User: The target is the DUF3892 domain-containing protein from Comamonadaceae, and the binder is a nanobody. Both are numbered sequentially along the chains shown.
Target: MTLSVQIHYVNKVPRTDIHHSIKSVGGRNPDGKIWKLDLANAVAKALDATYRFYVSTGGKSVWVSVVKSASGHLYLKTDADSLNVNNLLSLPEFP
Starting nanobody: EVQLVESGGGLVQPGGSLRLSCAASGYTISGFNMGWYRQAPGKGREFVAAINYEGITDYADSVKGRFTISRDNSKNTVYLQMNSLRAEDTAVYYCAAVRGIFDEFEYWGQGTQVTVSS

Here is the predicted structure of the unmutated complex.
């Protein structure tokens, strides 16, 4: 069963390459419990279609895709209509 | 105990329409991710449509533009509106529910038969 899952939180590390700055993603299940996936596991679940991730901002939802950097690193990025914005980087840290 | 009961299946001619219902009891669907799956004879179960607890929908490519999933939390029911039906849509249709990721419980209905034939 493919689940559409909202990412609410990211865990970031300081890096000069912003494509490597996200360590893990997470969110809140409907019962209020927090879930967390490290980046490698989140990428794997997106690629095998176990989950389809999205972010919501201002009442609008944007899908998240797996993207490959020039160095071959797989990461998550929002599918934005606007140029060059990864809305994942704007999400709060875990509480 | 959580139960899902599908209804609205039947025999319909190609190009026709049906609306499937999935009524839930023993819980409120407002906190659940809901989906429809189907299984034709001799084939595996295939994804049709899903709607999460926030109303975000997803569809299999084979039904996109023809089928619409919806939820009515006040009636504790999920619907599948099926338009422009084709013979290849013939299957038993199952409703499914899961609360969230890492949730150990996944619930399925008994299924309702949809048959599309001239």
């Amino acid at each position: 069963m493919t689940l559409s899952v909202q990412i609410h939180y990211v865990n970031k590390v300081p890096r000069t390459d912003i494509h490597h700055s996200i360590k893990s993603v997470g969110g809140r299940n409907p019962d209020g419990k927090i879930w967390k996936l490290d980046l490698a596991n989140a990428v794997a679940k997106a690629l095998d279609a176990t989950y389809r991730f999205y972010v919501s901002t201002g009442g609008k939802s944007v899908w998240v895709s797996v993207v490959k950097s020039a160095s071959g690193h797989l990461y998550l990025k929002t599918d934005a209509d606007s140029l060059n914005v990864n809305n994942l980087l704007s999400l709060p840290e875990f509480p | 105990e959580v139960q899902l009961v599908e209804s609205g299946g039947g025999l319909v001619q190609p190009g026709g329409s049906l609306r499937l219902s999935c009524a839930a009891s023993g819980y409120t669907i407002s906190g659940f991710n809901m989906g429809w799956y189907r299984q034709a004879p001799g084939k595996g179960r295939e994804f049709v449509a899903a709607i999460n607890y926030e109303g975000i929908t997803d569809y299999a490519d084979s039904v996109k533009g023809r089928f619409t999933i919806s939820r009515d939390n006040s009636k504790n029911t999920v619907y599948l509106q099926m338009n422009s039906l084709r013979a290849e849509d013939t299957a038993v249709y199952y409703c499914a529910a899961v609360r969230g990721i890492f949730d150990e419980f996944e619930y399925w209905g008994q299924g309702t038969q949809v048959t599309v034939s001239s």
Structures and outcomes alike are computed, not measured: a calculation judged whether each change improves, harms or leaves binding as it was.
Take the first step, Arg99Tyr in CDR3. How does it compare with the starting design, our first reference?

Advisor: The substitution is predicted to weaken binding, so the reference stays as it is. Arg99 only grazes the target's Pro30 and Asp31. With Tyr99 the model gives no trustworthy placement of the nanobody, so no new contacts can be read. Because the arginine touches so little to begin with, the contacts don't explain the loss.

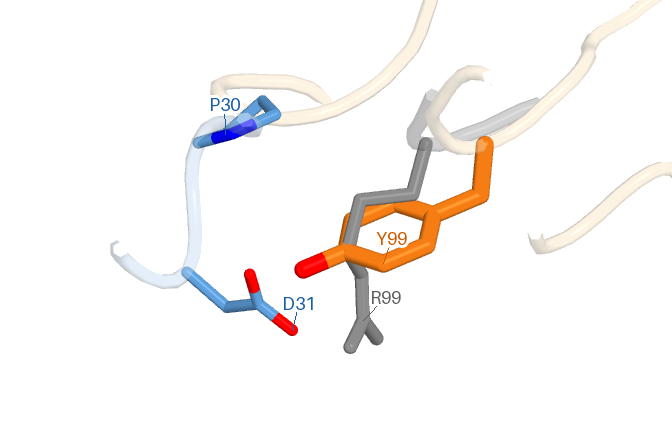
Arg99Tyr near the target's Pro30 and Asp31, with the old side chain in gray, the new one in orange and the target's residues in blue. Throughout, dashed lines are the polar contacts of just the one model drawn; the discussion ignores those that don't recur across predictions.

User: Next come two substitutions together, Asn33Met in CDR1 and Ile56Asn in CDR2. What happens?

Advisor: The calculation disfavors the pair, and the reference is unchanged. In the reference, the binder's Asn33 rests against the target's Leu3, while Ile56 packs against the target's Tyr54 and Trp63. Neither contact can be confirmed in the variant, whose pose is unreliable. A likely factor is that Asn56 puts a polar amide where a greasy side chain had met two aromatic residues, though the step can't separate that from the effect of Met33.

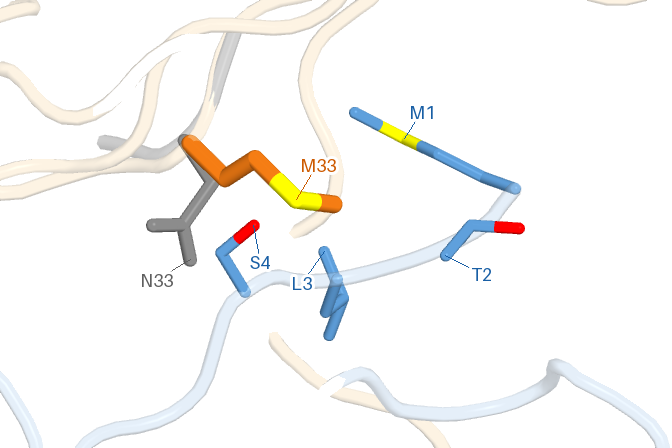
Asn33Met, laid onto the earlier design's pose, near the target's Met1, Thr2, Leu3 and Ser4.

User: What about Gly35Asp in CDR1 with Phe102Tyr in CDR3?

Advisor: Binding is predicted to diminish, so neither substitution is kept. Gly35 lightly touches the target's Met1, and Phe102 packs on the target's Trp35 and Leu37. The variant's position on the target is too uncertain to show what replaces those contacts. Asp35 would bring a negative charge close to the apolar Met1 side chain, which may be unfavorable. Tyr102 could matter as well, and the pair leaves the two effects tangled.

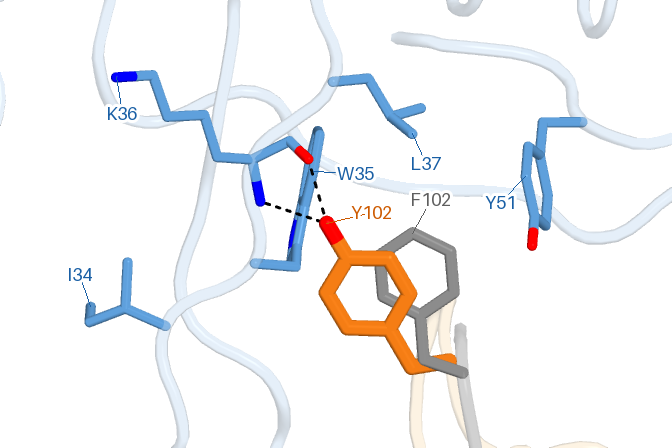
Phe102Tyr near the target's Ile34, Trp35, Lys36, Leu37 and Tyr51.

User: Phe102Tyr appears again, this time with Tyr53Asp in CDR2. Does the new partner change the result?

Advisor: No, this combination is also predicted to weaken binding, and the reference holds. Tyr53 of the binder packs against the target's Pro30 in the reference, and Phe102 covers Trp35 and Leu37. The model can't place the variant with confidence. Replacing Tyr53 with aspartate removes an aromatic ring and adds a charge, probably a poor trade beside a proline. How much of the loss belongs to Tyr102 remains open.

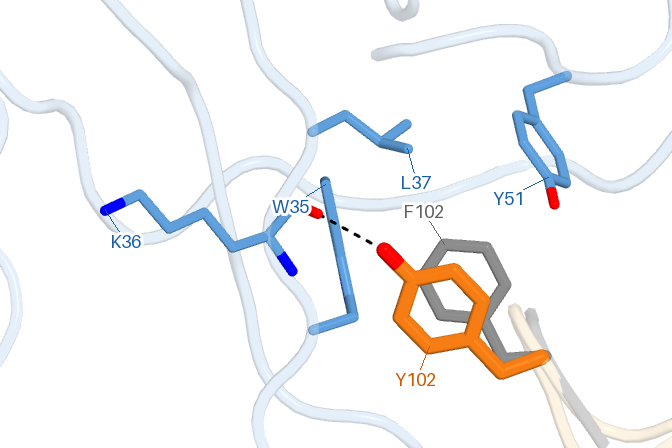
Phe102Tyr near the target's Trp35, Lys36, Leu37 and Tyr51.

User: Now an uncharged replacement at that CDR2 position: Tyr53Ser, joined by its neighbor's substitution, Glu54Gln.

Advisor: Tyr53Ser/Glu54Gln is disfavored by the calculation, and the reference carries on unaltered. Before the change, Tyr53 packs on the target's Pro30 and Glu54 hydrogen-bonds to the target's Tyr54. Afterwards no dependable pose emerges. Serine is far smaller than tyrosine, so lost contact area at Pro30 is a plausible cause. Glutamine can still hydrogen-bond but lacks glutamate's charge, and its share of the result is unknown.

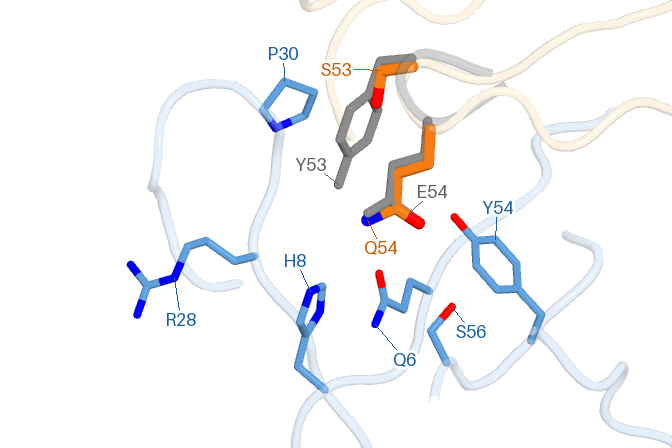
Tyr53Ser/Glu54Gln, laid onto the earlier design's pose, near the target's Gln6, His8, Arg28, Pro30, Tyr54 and Ser56.

User: Glu54Thr then tests that second position alone. Does losing the acid matter?

Advisor: Hardly: binding is predicted to stay about the same. With no gain to bank, the reference keeps Glu54. Thr54 still hydrogen-bonds to the target's Tyr54, just as the glutamate does. The likely reason for the even result is that threonine's hydroxyl, though on a shorter side chain, can also take part in a hydrogen bond.

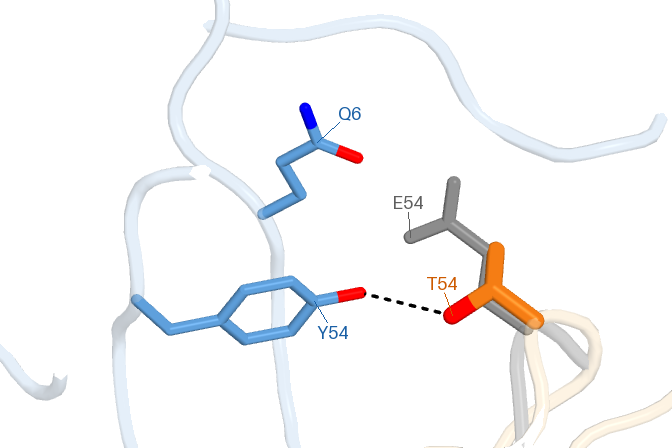
Glu54Thr near the target's Gln6 and Tyr54.

User: Back to the CDR2 isoleucine, with Ile56Phe on its own. Does an aromatic side chain do better there?

Advisor: It doesn't: the substitution is predicted to diminish binding, and Ile56 stays in the reference. The isoleucine packs on the target's Tyr54 and Trp63, whereas the phenylalanine variant has no pose solid enough to interpret. Phenylalanine is hydrophobic too, so greasiness alone doesn't secure this position. Nothing in the contacts says what goes wrong.

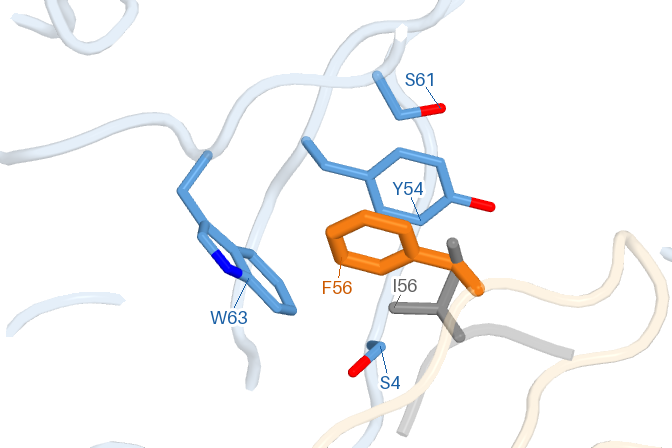
Ile56Phe near the target's Ser4, Tyr54, Ser61 and Trp63.

User: The next step pairs two CDR3 substitutions, Gly100His and Phe102Ile.

Advisor: The calculation disfavors them together, so the reference is again retained. Gly100 skims the target's Leu3 and Asn29, while Phe102 packs on Trp35 and Leu37. Once both are replaced, the predicted placement is no longer reliable. His100 adds a sizeable side chain where glycine has none, and crowding is one possible reason. Ile102 may contribute, but no isolated test says so.

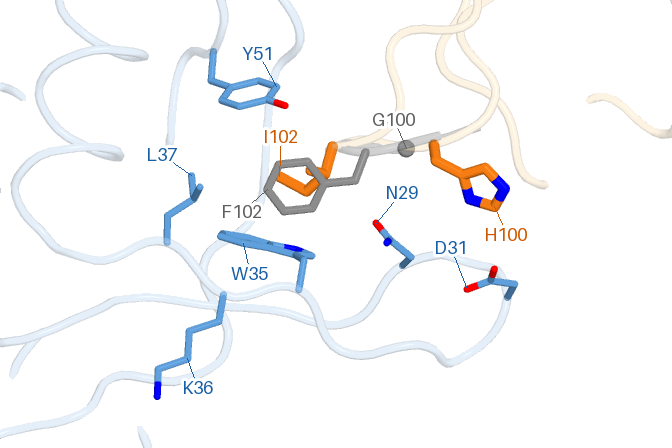
Gly100His/Phe102Ile near the target's Asn29, Asp31, Trp35, Lys36, Leu37 and Tyr51.

User: Position 99 returns with a different replacement, Arg99Trp, together with Met34Phe in CDR1.

Advisor: This pair is predicted to strengthen binding, and both substitutions enter the reference. Trp99 now packs on the target's Asn29, Pro30 and Asp31, where Arg99 had only brushed two of them. Phe34 touches the target's Met1 as lightly as Met34 did. Elsewhere, the binder's Asp58 gains packing against the target's Trp63. Tryptophan's broad aromatic surface probably suits Pro30, although Phe34's part in the gain isn't isolated.

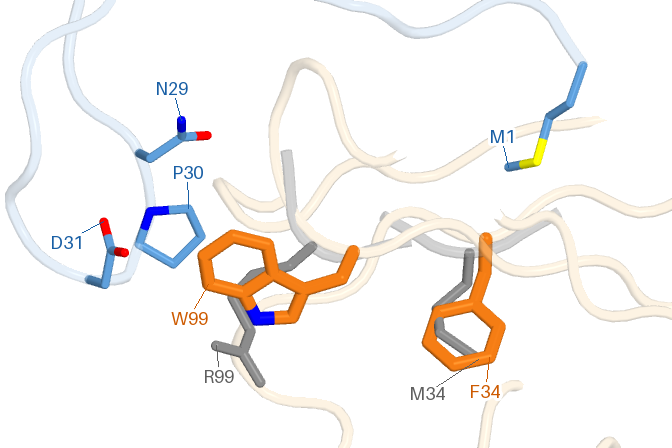
Met34Phe/Arg99Trp near the target's Met1, Asn29, Pro30 and Asp31.

User: Starting from that new reference, what do Asn33Ile and Trp99Met do together?

Advisor: They are predicted to weaken binding by a wide margin, so Asn33 and Trp99 remain. In the reference, Asn33 packs on the target's Leu3 and Trp99 covers Asn29, Pro30 and Asp31. The variant offers no secure pose in which to look for either contact. Methionine is hydrophobic but lacks tryptophan's wide ring system, which may account for part of the drop. The effect of Ile33 can't be separated from it.

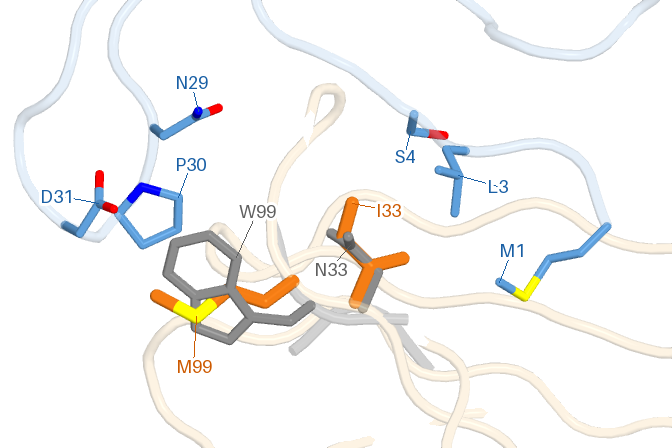
Asn33Ile/Trp99Met near the target's Met1, Leu3, Ser4, Asn29, Pro30 and Asp31.

User: Then a single CDR1 substitution, Gly31Leu.

Advisor: Here too binding is predicted to fall sharply, and the reference keeps its glycine. Gly31 sits close to the target's Pro30 with only a slight touch. With leucine in its place, the model loses a confident view of the complex. Since this is the only change, the penalty belongs to it. The probable reason is bulk, as leucine needs room that glycine doesn't.

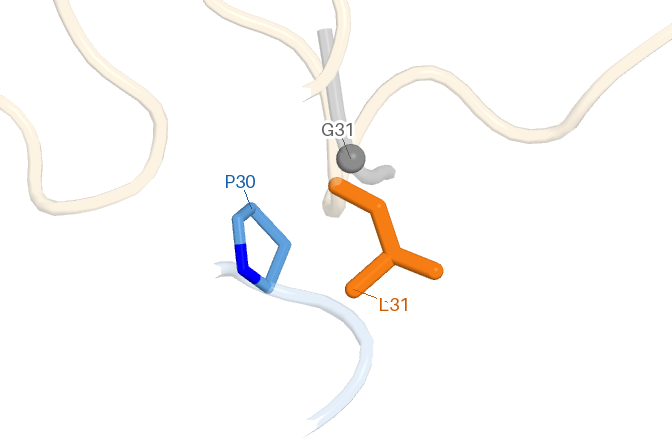
Gly31Leu near the target's Pro30.

User: What if position 99 goes back to arginine, as Trp99Arg, alongside Phe102Tyr?

Advisor: The double substitution is disfavored by the calculation, leaving the reference in place. This time the contacts are readable. Arg99 merely grazes the target's Pro30, giving up the packing that Trp99 had on Asn29, Pro30 and Asp31. Tyr102 still packs on Trp35 and Leu37 and gains a hydrogen bond to the backbone of the target's Lys36, but its contact with Tyr51 goes. The shrunken contact at position 99 is a likely contributor, and the added hydrogen bond evidently doesn't make up the difference.

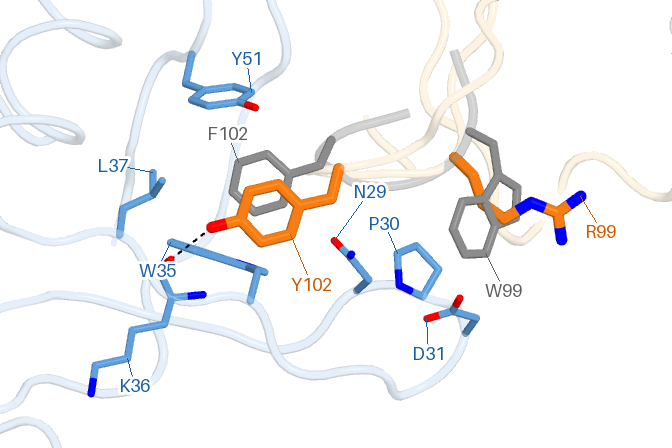
Trp99Arg/Phe102Tyr near the target's Asn29, Pro30, Asp31, Trp35, Lys36, Leu37 and Tyr51.

User: Ile56Asn was seen earlier with a partner. How does it fare alone?

Advisor: Alone, it is predicted to weaken binding greatly, and Ile56 is kept. The isoleucine's packing on the target's Tyr54 and Trp63 can't be recovered from the variant's uncertain pose. With no partner to share the blame, the loss comes from asparagine itself. Its polar amide is presumably a poor substitute for hydrophobic contact with those two aromatic residues.

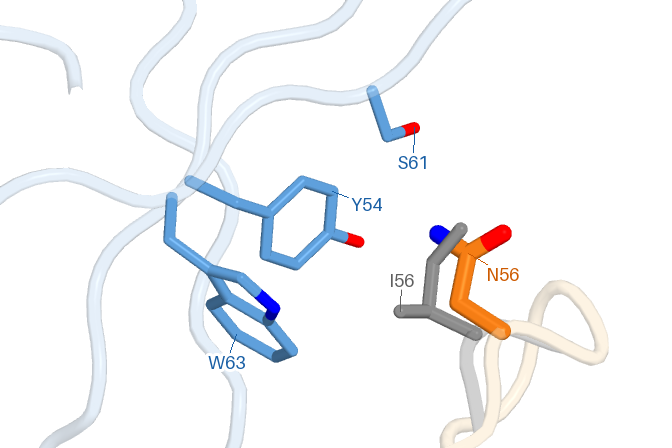
Ile56Asn, laid onto the earlier design's pose, near the target's Tyr54, Ser61 and Trp63.

User: Tyr27Arg is also in CDR1. What does it do?

Advisor: It is predicted to boost binding, so Arg27 joins Phe34 and Trp99 in the reference. Yet neither Tyr27 nor Arg27 makes a steady contact with the target. The substitution swaps an aromatic side chain for a positively charged one away from the modelled interface, and the contacts give no reason for the gain.

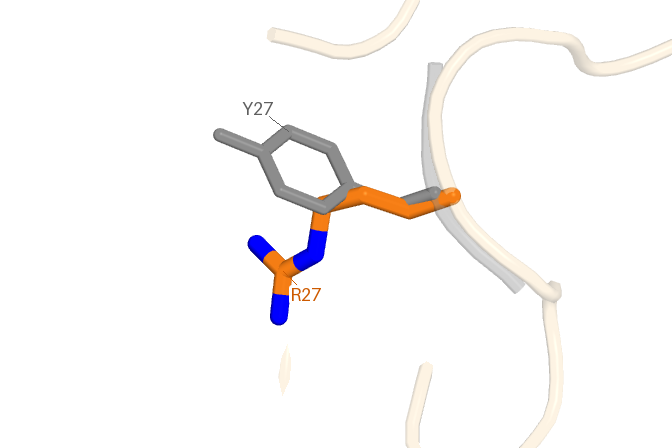
Tyr27Arg, with no target residue close enough to be drawn.

User: With Arg27 in place, consider Gly31Ala in CDR1 with Phe102Ile in CDR3. Alanine is much smaller than the leucine tried before.

Advisor: Even so, the pair is predicted to diminish binding severely, and the reference doesn't move. On paper the contacts look healthy: Ala31 packs on the target's Pro30, which Gly31 barely reached, and Ile102 keeps Phe102's packing on Trp35, Leu37 and Tyr51. The listed contacts therefore fail to explain the drop, and the step doesn't show which substitution causes it.

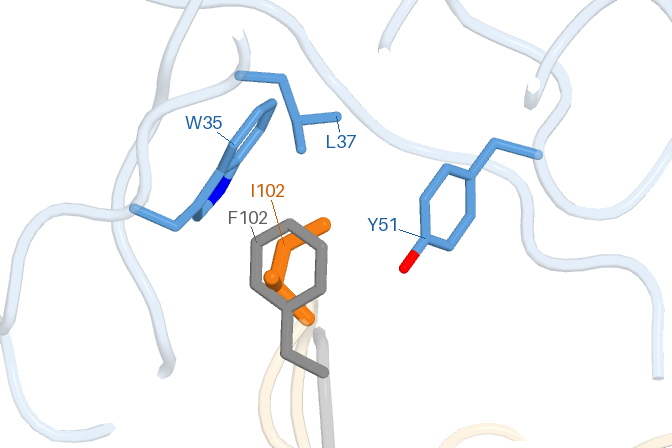
Phe102Ile near the target's Trp35, Leu37 and Tyr51.

User: Next are Thr57Ile in CDR2 and Glu106Asp in CDR3, both fairly modest changes.

Advisor: Modest or not, they are predicted to weaken binding together, and the reference retains Thr57 and Glu106. Position 57 lightly touches the target's Trp63 before and after, and position 106 does the same with the target's Met1. Isoleucine drops threonine's hydroxyl and aspartate is shorter than glutamate, but the unchanged contacts don't reveal which difference matters.

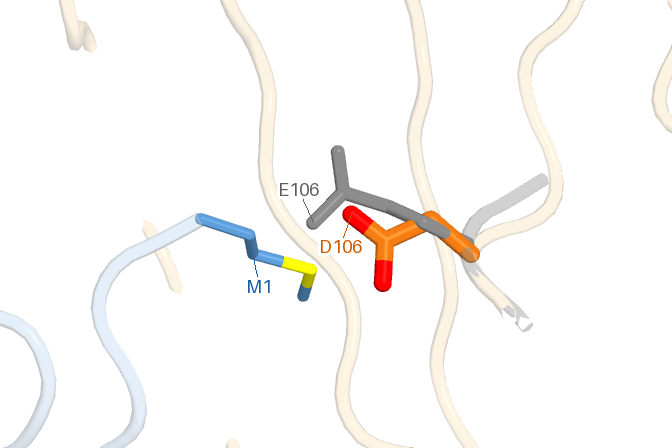
Glu106Asp near the target's Met1.

User: How about Gly31Met with Asn33Glu, both in CDR1?

Advisor: The calculation strongly disfavors this combination, so the reference is preserved. Gly31 lies lightly against the target's Pro30, and Asn33 packs on Leu3. No trustworthy arrangement is predicted once both are changed. Glu33 would set a negative charge against a hydrophobic leucine, a plausible source of trouble, while Met31 adds bulk next to Pro30. Their separate costs are unknown.

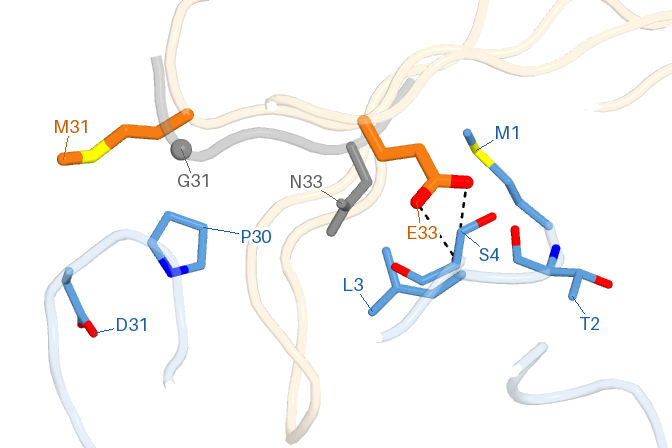
Gly31Met/Asn33Glu near the target's Met1, Thr2, Leu3, Ser4, Pro30 and Asp31.

User: And Ile56Tyr in CDR2 with Phe102Met in CDR3?

Advisor: Together they are predicted to strengthen binding, and both enter the reference. Tyr56 keeps the packing on the target's Tyr54 and Trp63 and extends it to Ser61. Met102 still packs on Trp35 and Leu37, and its backbone hydrogen-bonds to Tyr51. Glu54 also gains a hydrogen bond to the target's His8, while Asn52 loses packing on Ser4 and Asp58 loses packing on Arg52. Tyrosine may suit its site by combining an aromatic ring with a polar hydroxyl, but the pair doesn't reveal how the gain is divided.

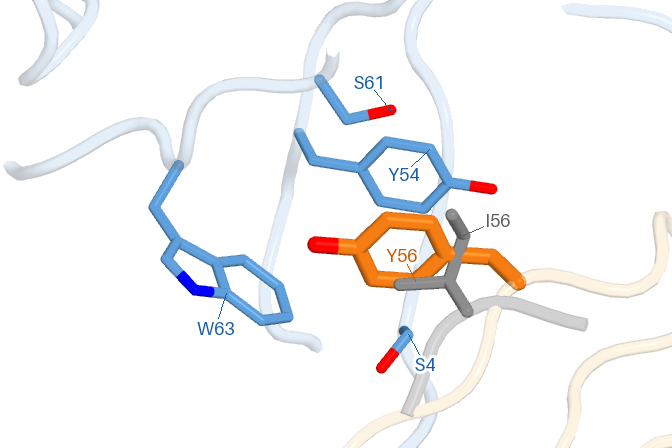
Ile56Tyr near the target's Ser4, Tyr54, Ser61 and Trp63.

User: Which design is the best overall?

Advisor: It is this last reference, which carries Tyr27Arg/Met34Phe/Ile56Tyr/Arg99Trp/Phe102Met. It is predicted to bind far better than the starting design, with moderate confidence in its modelled interface.
Best design: EVQLVESGGGLVQPGGSLRLSCAASGRTISGFNFGWYRQAPGKGREFVAAINYEGYTDYADSVKGRFTISRDNSKNTVYLQMNSLRAEDTAVYYCAAVWGIMDEFEYWGQGTQVTVSS

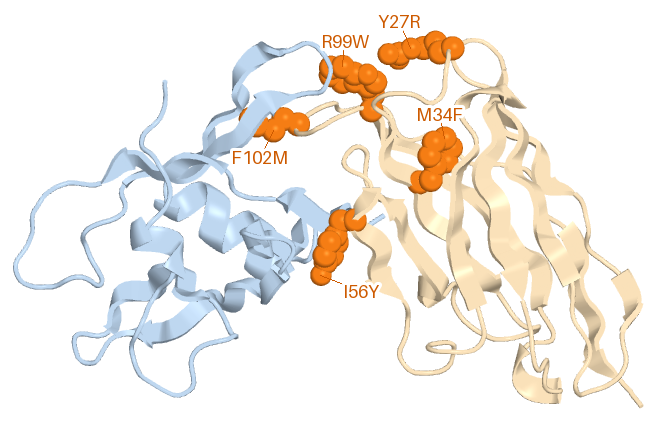
The whole final complex, with the target in pale blue, the binder in pale orange and the side chains that differ from the start as orange spheres.

User: So what does this target want from a binder?

Advisor: The predictions favor a broad aromatic side chain at position 99, where tryptophan covers the target's Asn29, Pro30 and Asp31. At 56 they favor tyrosine against Tyr54, Ser61 and Trp63; asparagine is clearly poor there, and phenylalanine falls short too. At 102, a hydrophobic side chain faces Trp35 and Leu37. Methionine appears in the best design, while tyrosine and isoleucine appear only in losing pairs, so that preference is tentative.

Keeping Tyr53 against Pro30 and Asn33 against Leu3 looks prudent, though their replacements were always tested with partners. Position 54 is more tolerant, since threonine matches glutamate when tested alone. Asp58, never varied, forms a salt bridge with the target's Arg52 and is worth preserving.

Glycine is the safest choice at 31: leucine alone is costly, and alanine and methionine both appear in strongly disfavored pairs. Above all, avoid bulk at 31 and a polar amide at 56. Arg27 is a reminder that a predicted gain can come without any visible contact, so contacts are a guide and not a full account.